# Side-chain changes in a minibinder against a Treponema CheW-like protein

The starting design is a helical, 64-residue minibinder modelled against a CheW-like domain-containing protein from Treponema sp.

Target sequence: MKGAESIQQNEKQTADISKDTISFLIFSVNNHRLGIEISLVQEIVRDTKVHFLPFVPSYIEGLINYSGKPYTVVNPVVLEKNPHGPLIEISSPTFLLFKREDDHFCLHISMVEIFYEVQKEDLEDEDWEDEIEYRGEKIPLIKPDEIEELLKHDLGA

Starting binder: MSEIAEELYDLVRELYESGKISKEKYEEFTAYLDRLEAEEPDPDIIMIYEFELRYLHYKYGRNQ

A model of the two together, with the target as the first chain:
Amino acid sequence: MKGAESIQQNEKQTADISKDTISFLIFSVNNHRLGIEISLVQEIVRDTKVHFLPFVPSYIEGLINYSGKPYTVVNPVVLEKNPHGPLIEISSPTFLLFKREDDHFCLHISMVEIFYEVQKEDLEDEDWEDEIEYRGEKIPLIKPDEIEELLKHDLGA
Amino acid sequence: MSEIAEELYDLVRELYESGKISKEKYEEFTAYLDRLEAEEPDPDIIMIYEFELRYLHYKYGRNQ
């Protein structure tokens, strides 16, 4: 079996693999690795001014201006069971902007780690929407829809 | 100062006078707005005012 797997690769196999693949961004919030399907990412933005907002829920760190549009900066505490709990301190000026039809918001993150491409057949388990495996580690996938629902509830439509 | 800034100042004062926000919150926000108004106008300040005005209307019943 291993002999057949090691025979050879060519560029045509790589192209076919790309057609049947899903790409993920693996990033970190301090000591925790998280993932997101790359198709849900608008941009990674660094070193931009965050405009403080004094009248907002505590998990909103402020606004950034990306291409003339305000993006709401969200603390990763919203990913925890209690999104209104203590804020997570992050010193890195790195923001993960989500690709959404109606809403403009982003997550404050520590760093981007790697882009990870996976064959769809290797994701035969339907729970891959909640987590993926990378080098033996299970990595939770974040869901921008859940953050968007929280924002709509707390900020209105 | 712009019309949207005036509207935001007026709303914050009304919320304080009606007891919907504390004196501490009123003073904090007013100092924040004073700082922004002391800077040169730019599009980013307008987006801040628009966001806060919309949020305060949503949170506190909106009609004055």
């Amino acid at each position: 079996m291993k002999g057949a797997e090691s025979i050879q690769q060519n560029e045509k196999q790589t192209a076919d693999i790309s057609k049947d693949t899903i790409s993920f961004l693996i990033f970190s919030v301090n000591n925790h690795r998280l993932g997101i399907e790359i198709s849900l990412v608008q941009e990674i933005v660094r070193d931009t001014k965050v405009h403080f907002l004094p009248f907002v829920p505590s998990y909103i760190e402020g606004l950034i201006n990306y291409s003339g549009k305000p993006y709401t900066v969200v603390n990763p505490v919203v990913l925890e069971k209690n999104p209104h709990g203590p804020l997570i301190e992050i010193s890195s000026p790195t923001f993960l902007l989500f690709k959404r039809e109606d809403d403009h918001f982003c997550l404050h993150i520590s760093m981007v780690e790697i882009f990870y491409e996976v064959q769809k057949e290797d994701l035969e388990d339907e729970d891959w929407e909640d987590e993926i495996e990378y080098r033996g580690e299970k990595i939770p996938l974040i869901k921008p829809d859940e953050i968007e629902e929280l924002l709509k509830h707390d900020l209105g439509a | 100062m712009s019309e949207i800034a005036e509207e935001l100042y007026d709303l914050v004062r009304e919320l304080y006078e009606s007891g919907k926000i504390s004196k501490e919150k009123y003073e904090e926000f007013t100092a924040y707005l004073d700082r922004l108004e002391a800077e040169e106008p730019d599009p980013d300040i307008i987006m801040i005012y628009e966001f806060e005005l919309r949020y305060l209307h949503y949170k506190y019943g909106r009609n004055q």

All structures and binding effects described here are computed, not measured.

Binder helix 3 lies across the target's H51–P57 loop. Toward one end, binder D44 and M47 meet target H51 and N65. In the middle, binder F51 and Y55 rest on nonpolar target residues that include V56 and L155, and farther along, binder Y58 reaches target H153–G156. From helix 2, binder K25, F29 and Y32 cover target F52, P54 and F55. Each mutant is made from, and compared with, the running best, initially this design.

## I48N and L56I

Swapped into the running best, the I48N and L56I changes sharply impair predicted binding. Binder I48 originally rests against target H51, and L56 against target F55, but the mutant cannot be placed reliably. Asparagine makes one site polar, while isoleucine brings a branch closer to the backbone at the other. Either could be responsible, and neither is kept.

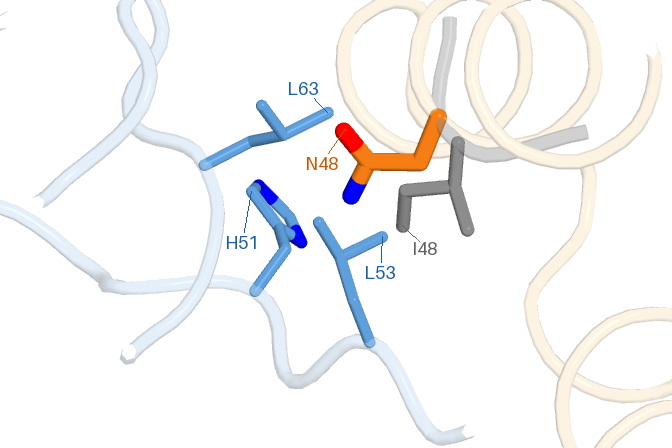
Binder I48N, overlaid on the earlier pose near target H51, L53 and L63, with the old side chain gray, the new one orange and target residues blue. Here and below, any dashes link polar atoms that lie close in one sampled model; the text counts only contacts that most of the models share.

## L56A and Y58I

Carrying L56A and Y58I, the binder is predicted to bind far less well, and both are dropped. Alanine shortens the side chain that touches target F55. Isoleucine replaces a ring that lies on target D154, L155 and G156 and hydrogen-bonds to the H153 backbone. Lost contact surface is a plausible cause, although no dependable pose emerges to confirm it.

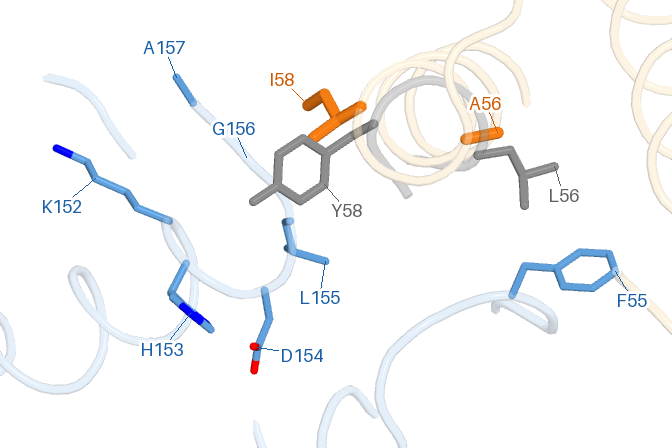
Binder Y58I and L56A, overlaid on the earlier pose near target F55 and K152–A157.

## I48H

What I48H does is greatly reduce predicted binding, so I48 stays. The isoleucine's contact with target H51 gives way to an uncertain binding arrangement. Since this change suffices alone, and the earlier asparagine mutant also fares badly, the site probably prefers a nonpolar aliphatic side chain.

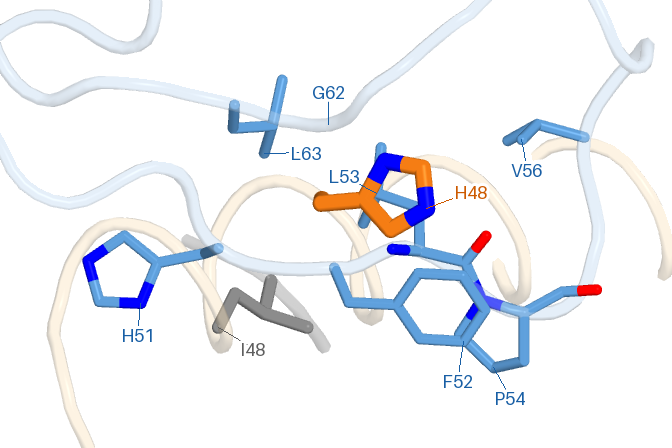
Binder I48H, overlaid on the earlier pose near target H51–P54, V56 and L63.

## Y32K

Introduced into the running best, Y32K weakens predicted binding and is not retained. Lysine still touches target F52 and P54 but lacks the tyrosine's hydrogen bond to the F52 backbone, and binder F29 loses target P54. New contacts, from binder L33 to target F55 and binder D42 to target H51, apparently do not compensate. A rigid ring with a hydroxyl may suit this loop better than a flexible, charged chain.

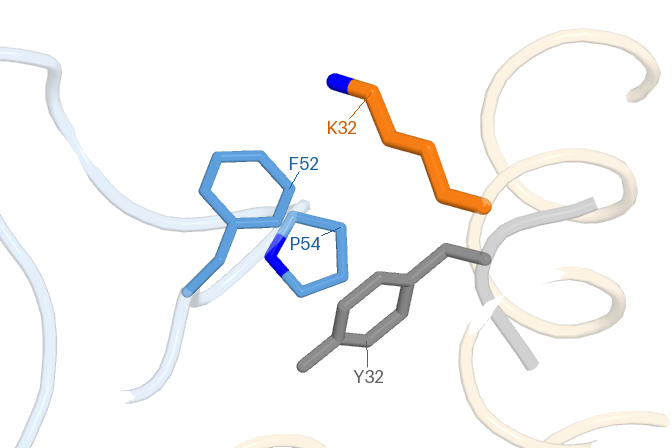
Binder Y32K beside target F52 and P54.

## G61L

With G61L, the binder is essentially unchanged in predicted binding. Neither glycine nor leucine at this late position in helix 3 makes lasting contact with the target, so the added nonpolar surface seems to have no partner. G61 remains.

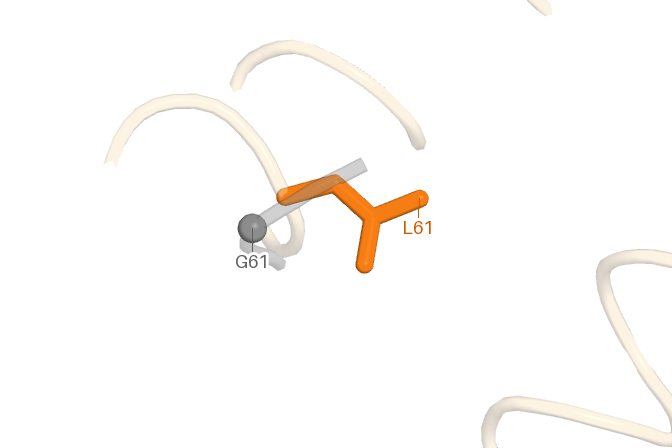
Binder G61L, with no target residue close enough to draw.

## Y55H

The effect of Y55H is to reduce predicted binding, and it is set aside. Binder Y55 sits against target F55, V56, P57 and L155. Histidine adds a hydrogen bond to the target F55 backbone but no longer reaches P57. Binder F51 also loses target V56, and binder E52 loses its own bond to that backbone. The smaller, more polar ring appears to fill this nonpolar site less well.

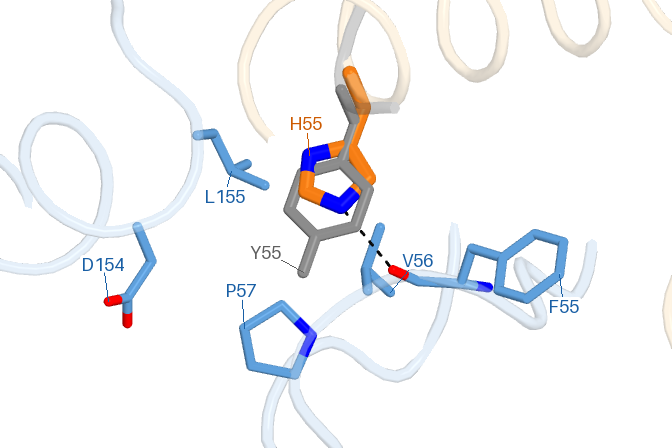
Binder Y55H among target F55, V56, P57, D154 and L155.

## D44I

Placed in the running best, D44I boosts predicted binding. Aspartate hydrogen-bonds to target H51 and N65, whereas isoleucine simply packs against them. Binder I48 now also reaches target L53, and binder F51 reaches target T72. Closer nonpolar packing, without the cost of stripping water from a carboxylate, may outweigh the lost bonds. This mutant becomes the running best.

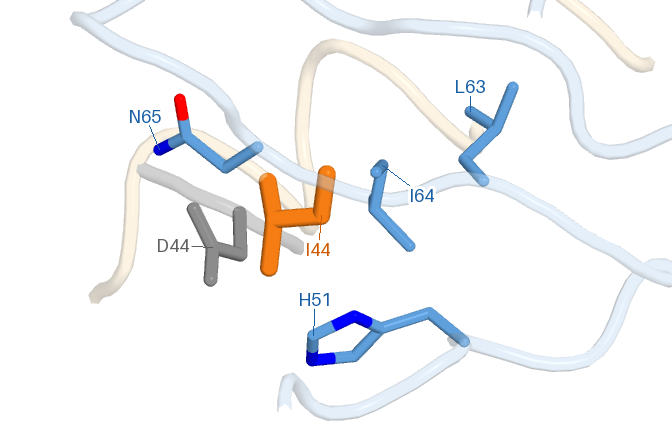
Binder D44I near target H51, L63, I64 and N65.

## D10A

Carrying D10A, the binder is predicted to bind about as well as the running best, and D10 is retained. The position lies in helix 1, and neither side chain engages the target. Binder Y32 stops packing against target F52, and binder L56 against target F55, which suggests that those contacts can lapse at little cost.

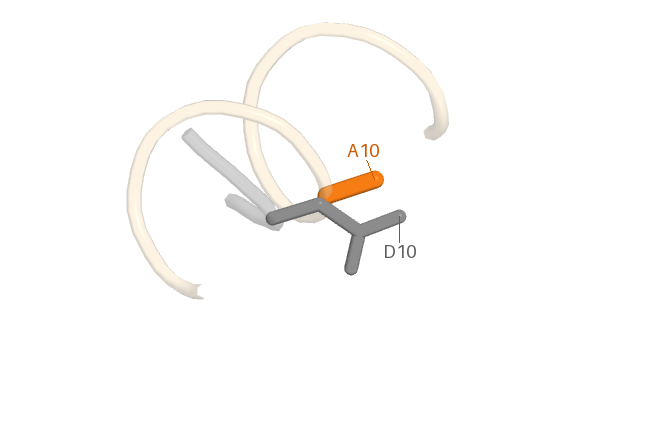
Binder D10A, with no target residue within drawing range.

## Y55W

What Y55W does is cut predicted binding severely. Tryptophan keeps the tyrosine's partners, target F55, V56, P57 and L155, and adds both D154 and a hydrogen bond to the target F55 backbone. Only binder L56's contact with target F55 disappears. The contacts do not explain so large a drop, though the larger ring may fit awkwardly. The change is discarded.

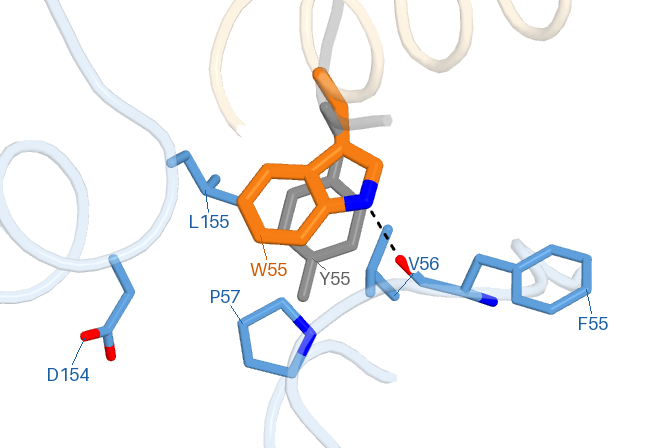
Binder Y55W against target F55, V56, P57, D154 and L155.

## I45R

Swapped into the running best, I45R impairs predicted binding and is left out. Neither residue holds a contact with the target, so the interface offers no direct explanation. An effect of the new charge on the start of binder helix 3 is possible.

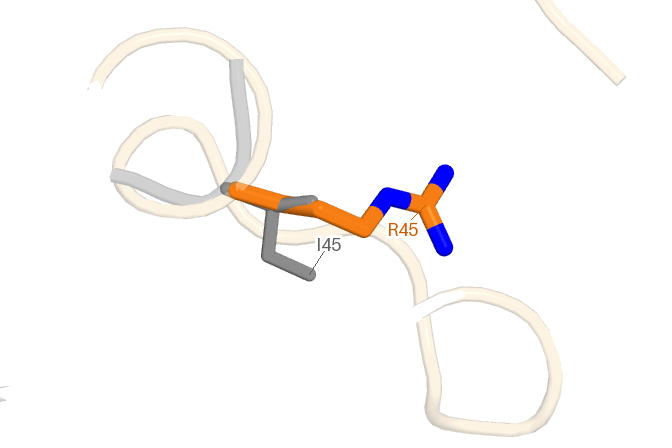
Binder I45R, with no target residue near enough to show.

## Y32E and F51M

Bearing Y32E and F51M, the binder is greatly impaired in predicted binding. Glutamate stays against target F52 and P54 but, like lysine, lacks the backbone hydrogen bond. Methionine keeps target L53 and L155 while giving up the phenylalanine's contacts with V56, L63 and T72. Binder I44 picks up target L63, and binder M47 loses target K69. The slimmer side chain probably underfills this nonpolar patch, but its share of the loss is not isolated. Neither change is kept.

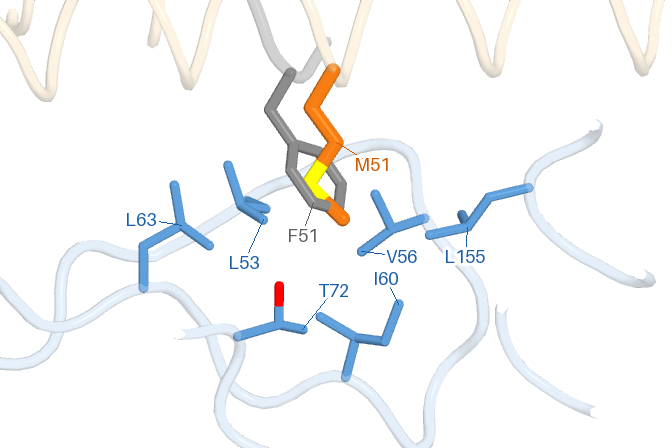
Binder F51M among target L53, V56, I60, L63, T72 and L155.

## K25E and Y58F

Together, K25E and Y58F boost predicted binding, and both enter the running best. Binder position 25 touches target F55 with either charge. Phenylalanine keeps the tyrosine's packing on target D154, L155 and G156 without the hydrogen bond to H153, suggesting that the ring matters more than the hydroxyl. Binder F51 loses target T72, and binder E52 loses its packing and hydrogen bond with target F55. The contacts leave the gain unexplained, and neither change can be credited alone.

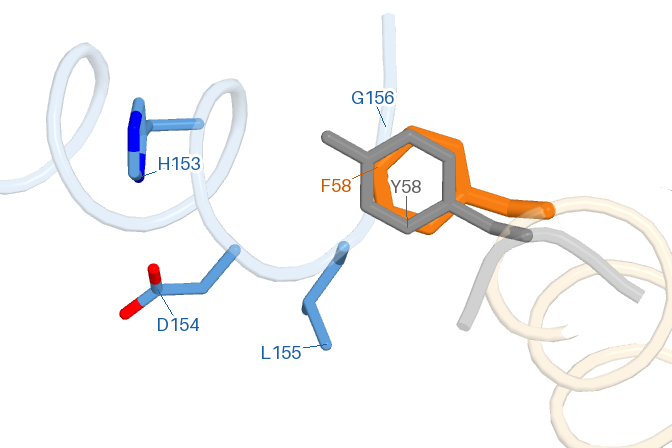
Binder Y58F beside target H153, D154, L155 and G156.

## E52G and Y55T

Made in the running best, E52G and Y55T sharply impair predicted binding. Before the changes, binder E52 lies against target L53 and P54, while Y55 contacts target V56, P57 and L155 and hydrogen-bonds to the target F55 backbone. The small replacements only graze the target, and target F55 loses binder E25 while gaining Y32. The pair probably hollows out the interface, and glycine may also loosen the helix. Both are dropped.

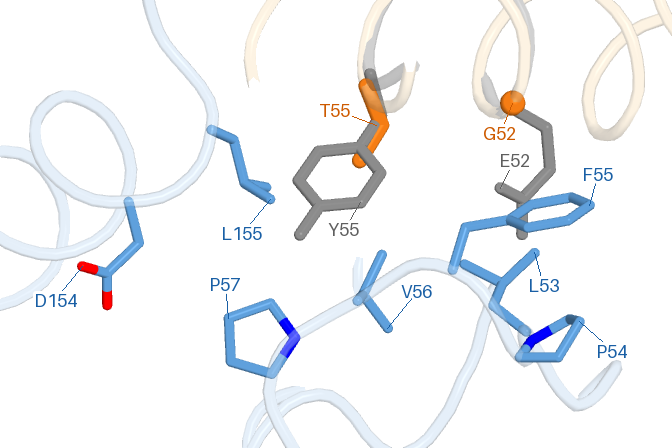
Binder Y55T and E52G facing target L53–P57, D154 and L155.

## E28D

With E28D, predicted binding stays much as it is in the running best. Glutamate touches target F55, and the shorter aspartate makes no steady contact, so this interaction seems to contribute little. E28 stays.

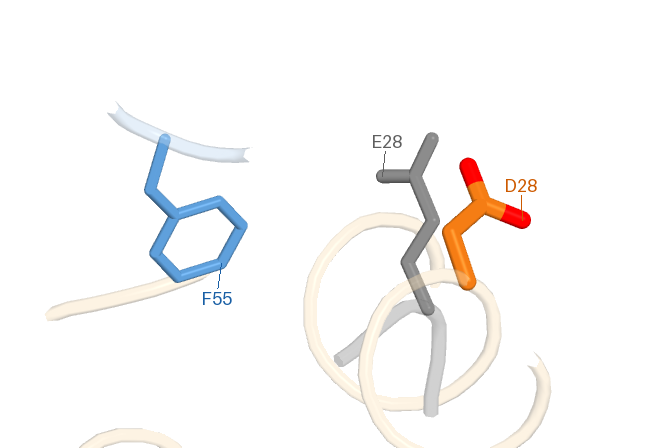
Binder E28D near target F55.

## F29L, E52L and Y55F

The combined effect of F29L, E52L and Y55F is to boost predicted binding, and all three are carried forward. Binder L29 touches target P54 as well as F55. Binder L52 covers target L53 and P54 as glutamate does, but without a charge. Phenylalanine at binder position 55 trades the tyrosine's hydrogen bond for packing on target F55 and keeps V56, P57 and L155, while binder K59 now bonds to the target F55 backbone. A better match to the nonpolar loop is a likely reason, though the individual contributions are unresolved.

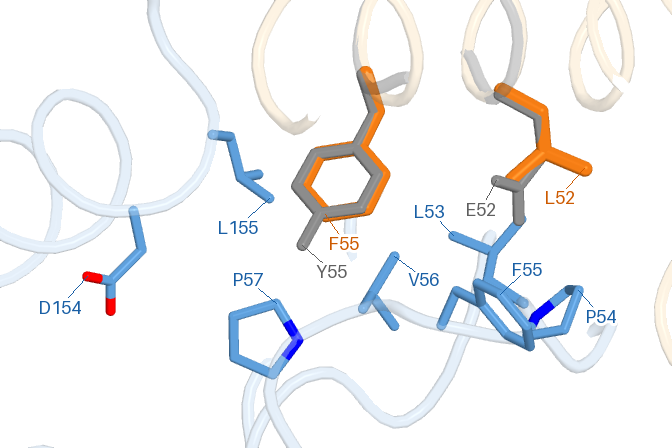
Binder Y55F and E52L against target L53–P57, D154 and L155.

## E25H and Y60P

Swapped into the running best, E25H and Y60P greatly impair predicted binding, and neither is adopted. Binder E25 rests against target F55 and Y60 only brushes it, yet the mutant has no trustworthy pose. Proline lacks the backbone amide hydrogen that a helix needs and may distort helix 3, although a role for histidine cannot be excluded.

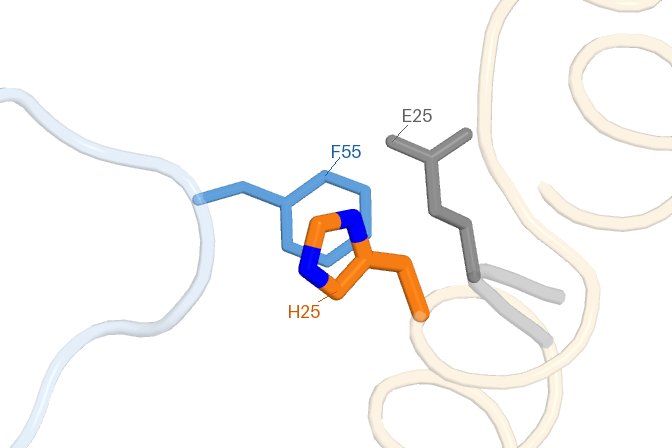
Binder E25H, overlaid on the earlier pose near target F55.

## The final design and what the target favors

The best design overall carries K25E, F29L, D44I, E52L, Y55F and Y58F. It is predicted to bind far better than the starting design, with a confidently modelled interface.

Final binder: MSEIAEELYDLVRELYESGKISKEEYEELTAYLDRLEAEEPDPIIIMIYEFLLRFLHFKYGRNQ

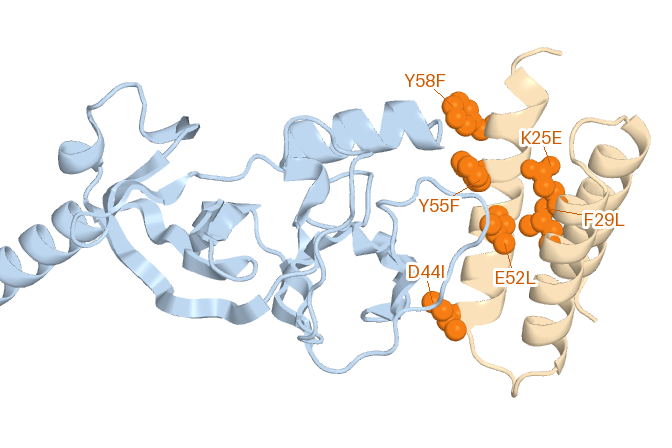
The final complex, with the target pale blue, the binder pale orange and side chains that differ from the start as orange spheres.

The predictions favor a largely nonpolar face on binder helix 3. Isoleucines at 44 and 48 suit the region around target H51, with M47 lying along target N65 and G68–P70. Phenylalanines at binder 51, 55 and 58 surround target L155, with the first also reaching L53 and L63 and the second the F55–P57 stretch. Binder L29 and L52 cover target P54. Support for L29, L52 and the phenylalanines at 55 and 58 comes only from combined changes.

Hydrogen bonds in the final model run to the target loop's backbone, from binder Y32 to target F52 and from binder K59 to target F55. Elsewhere, good packing appears to count for more than an added bond, and a six-membered aromatic ring seems the best fit at binder position 55.

The predictions disfavor histidine at binder 48, histidine or tryptophan at 55, lysine at 32 and arginine at 45. Less directly, they argue against shrinking the side chains at 51, 52, 55 and 58 or placing proline in helix 3. The changes tried at binder 10, 28 and 61 make little predicted difference.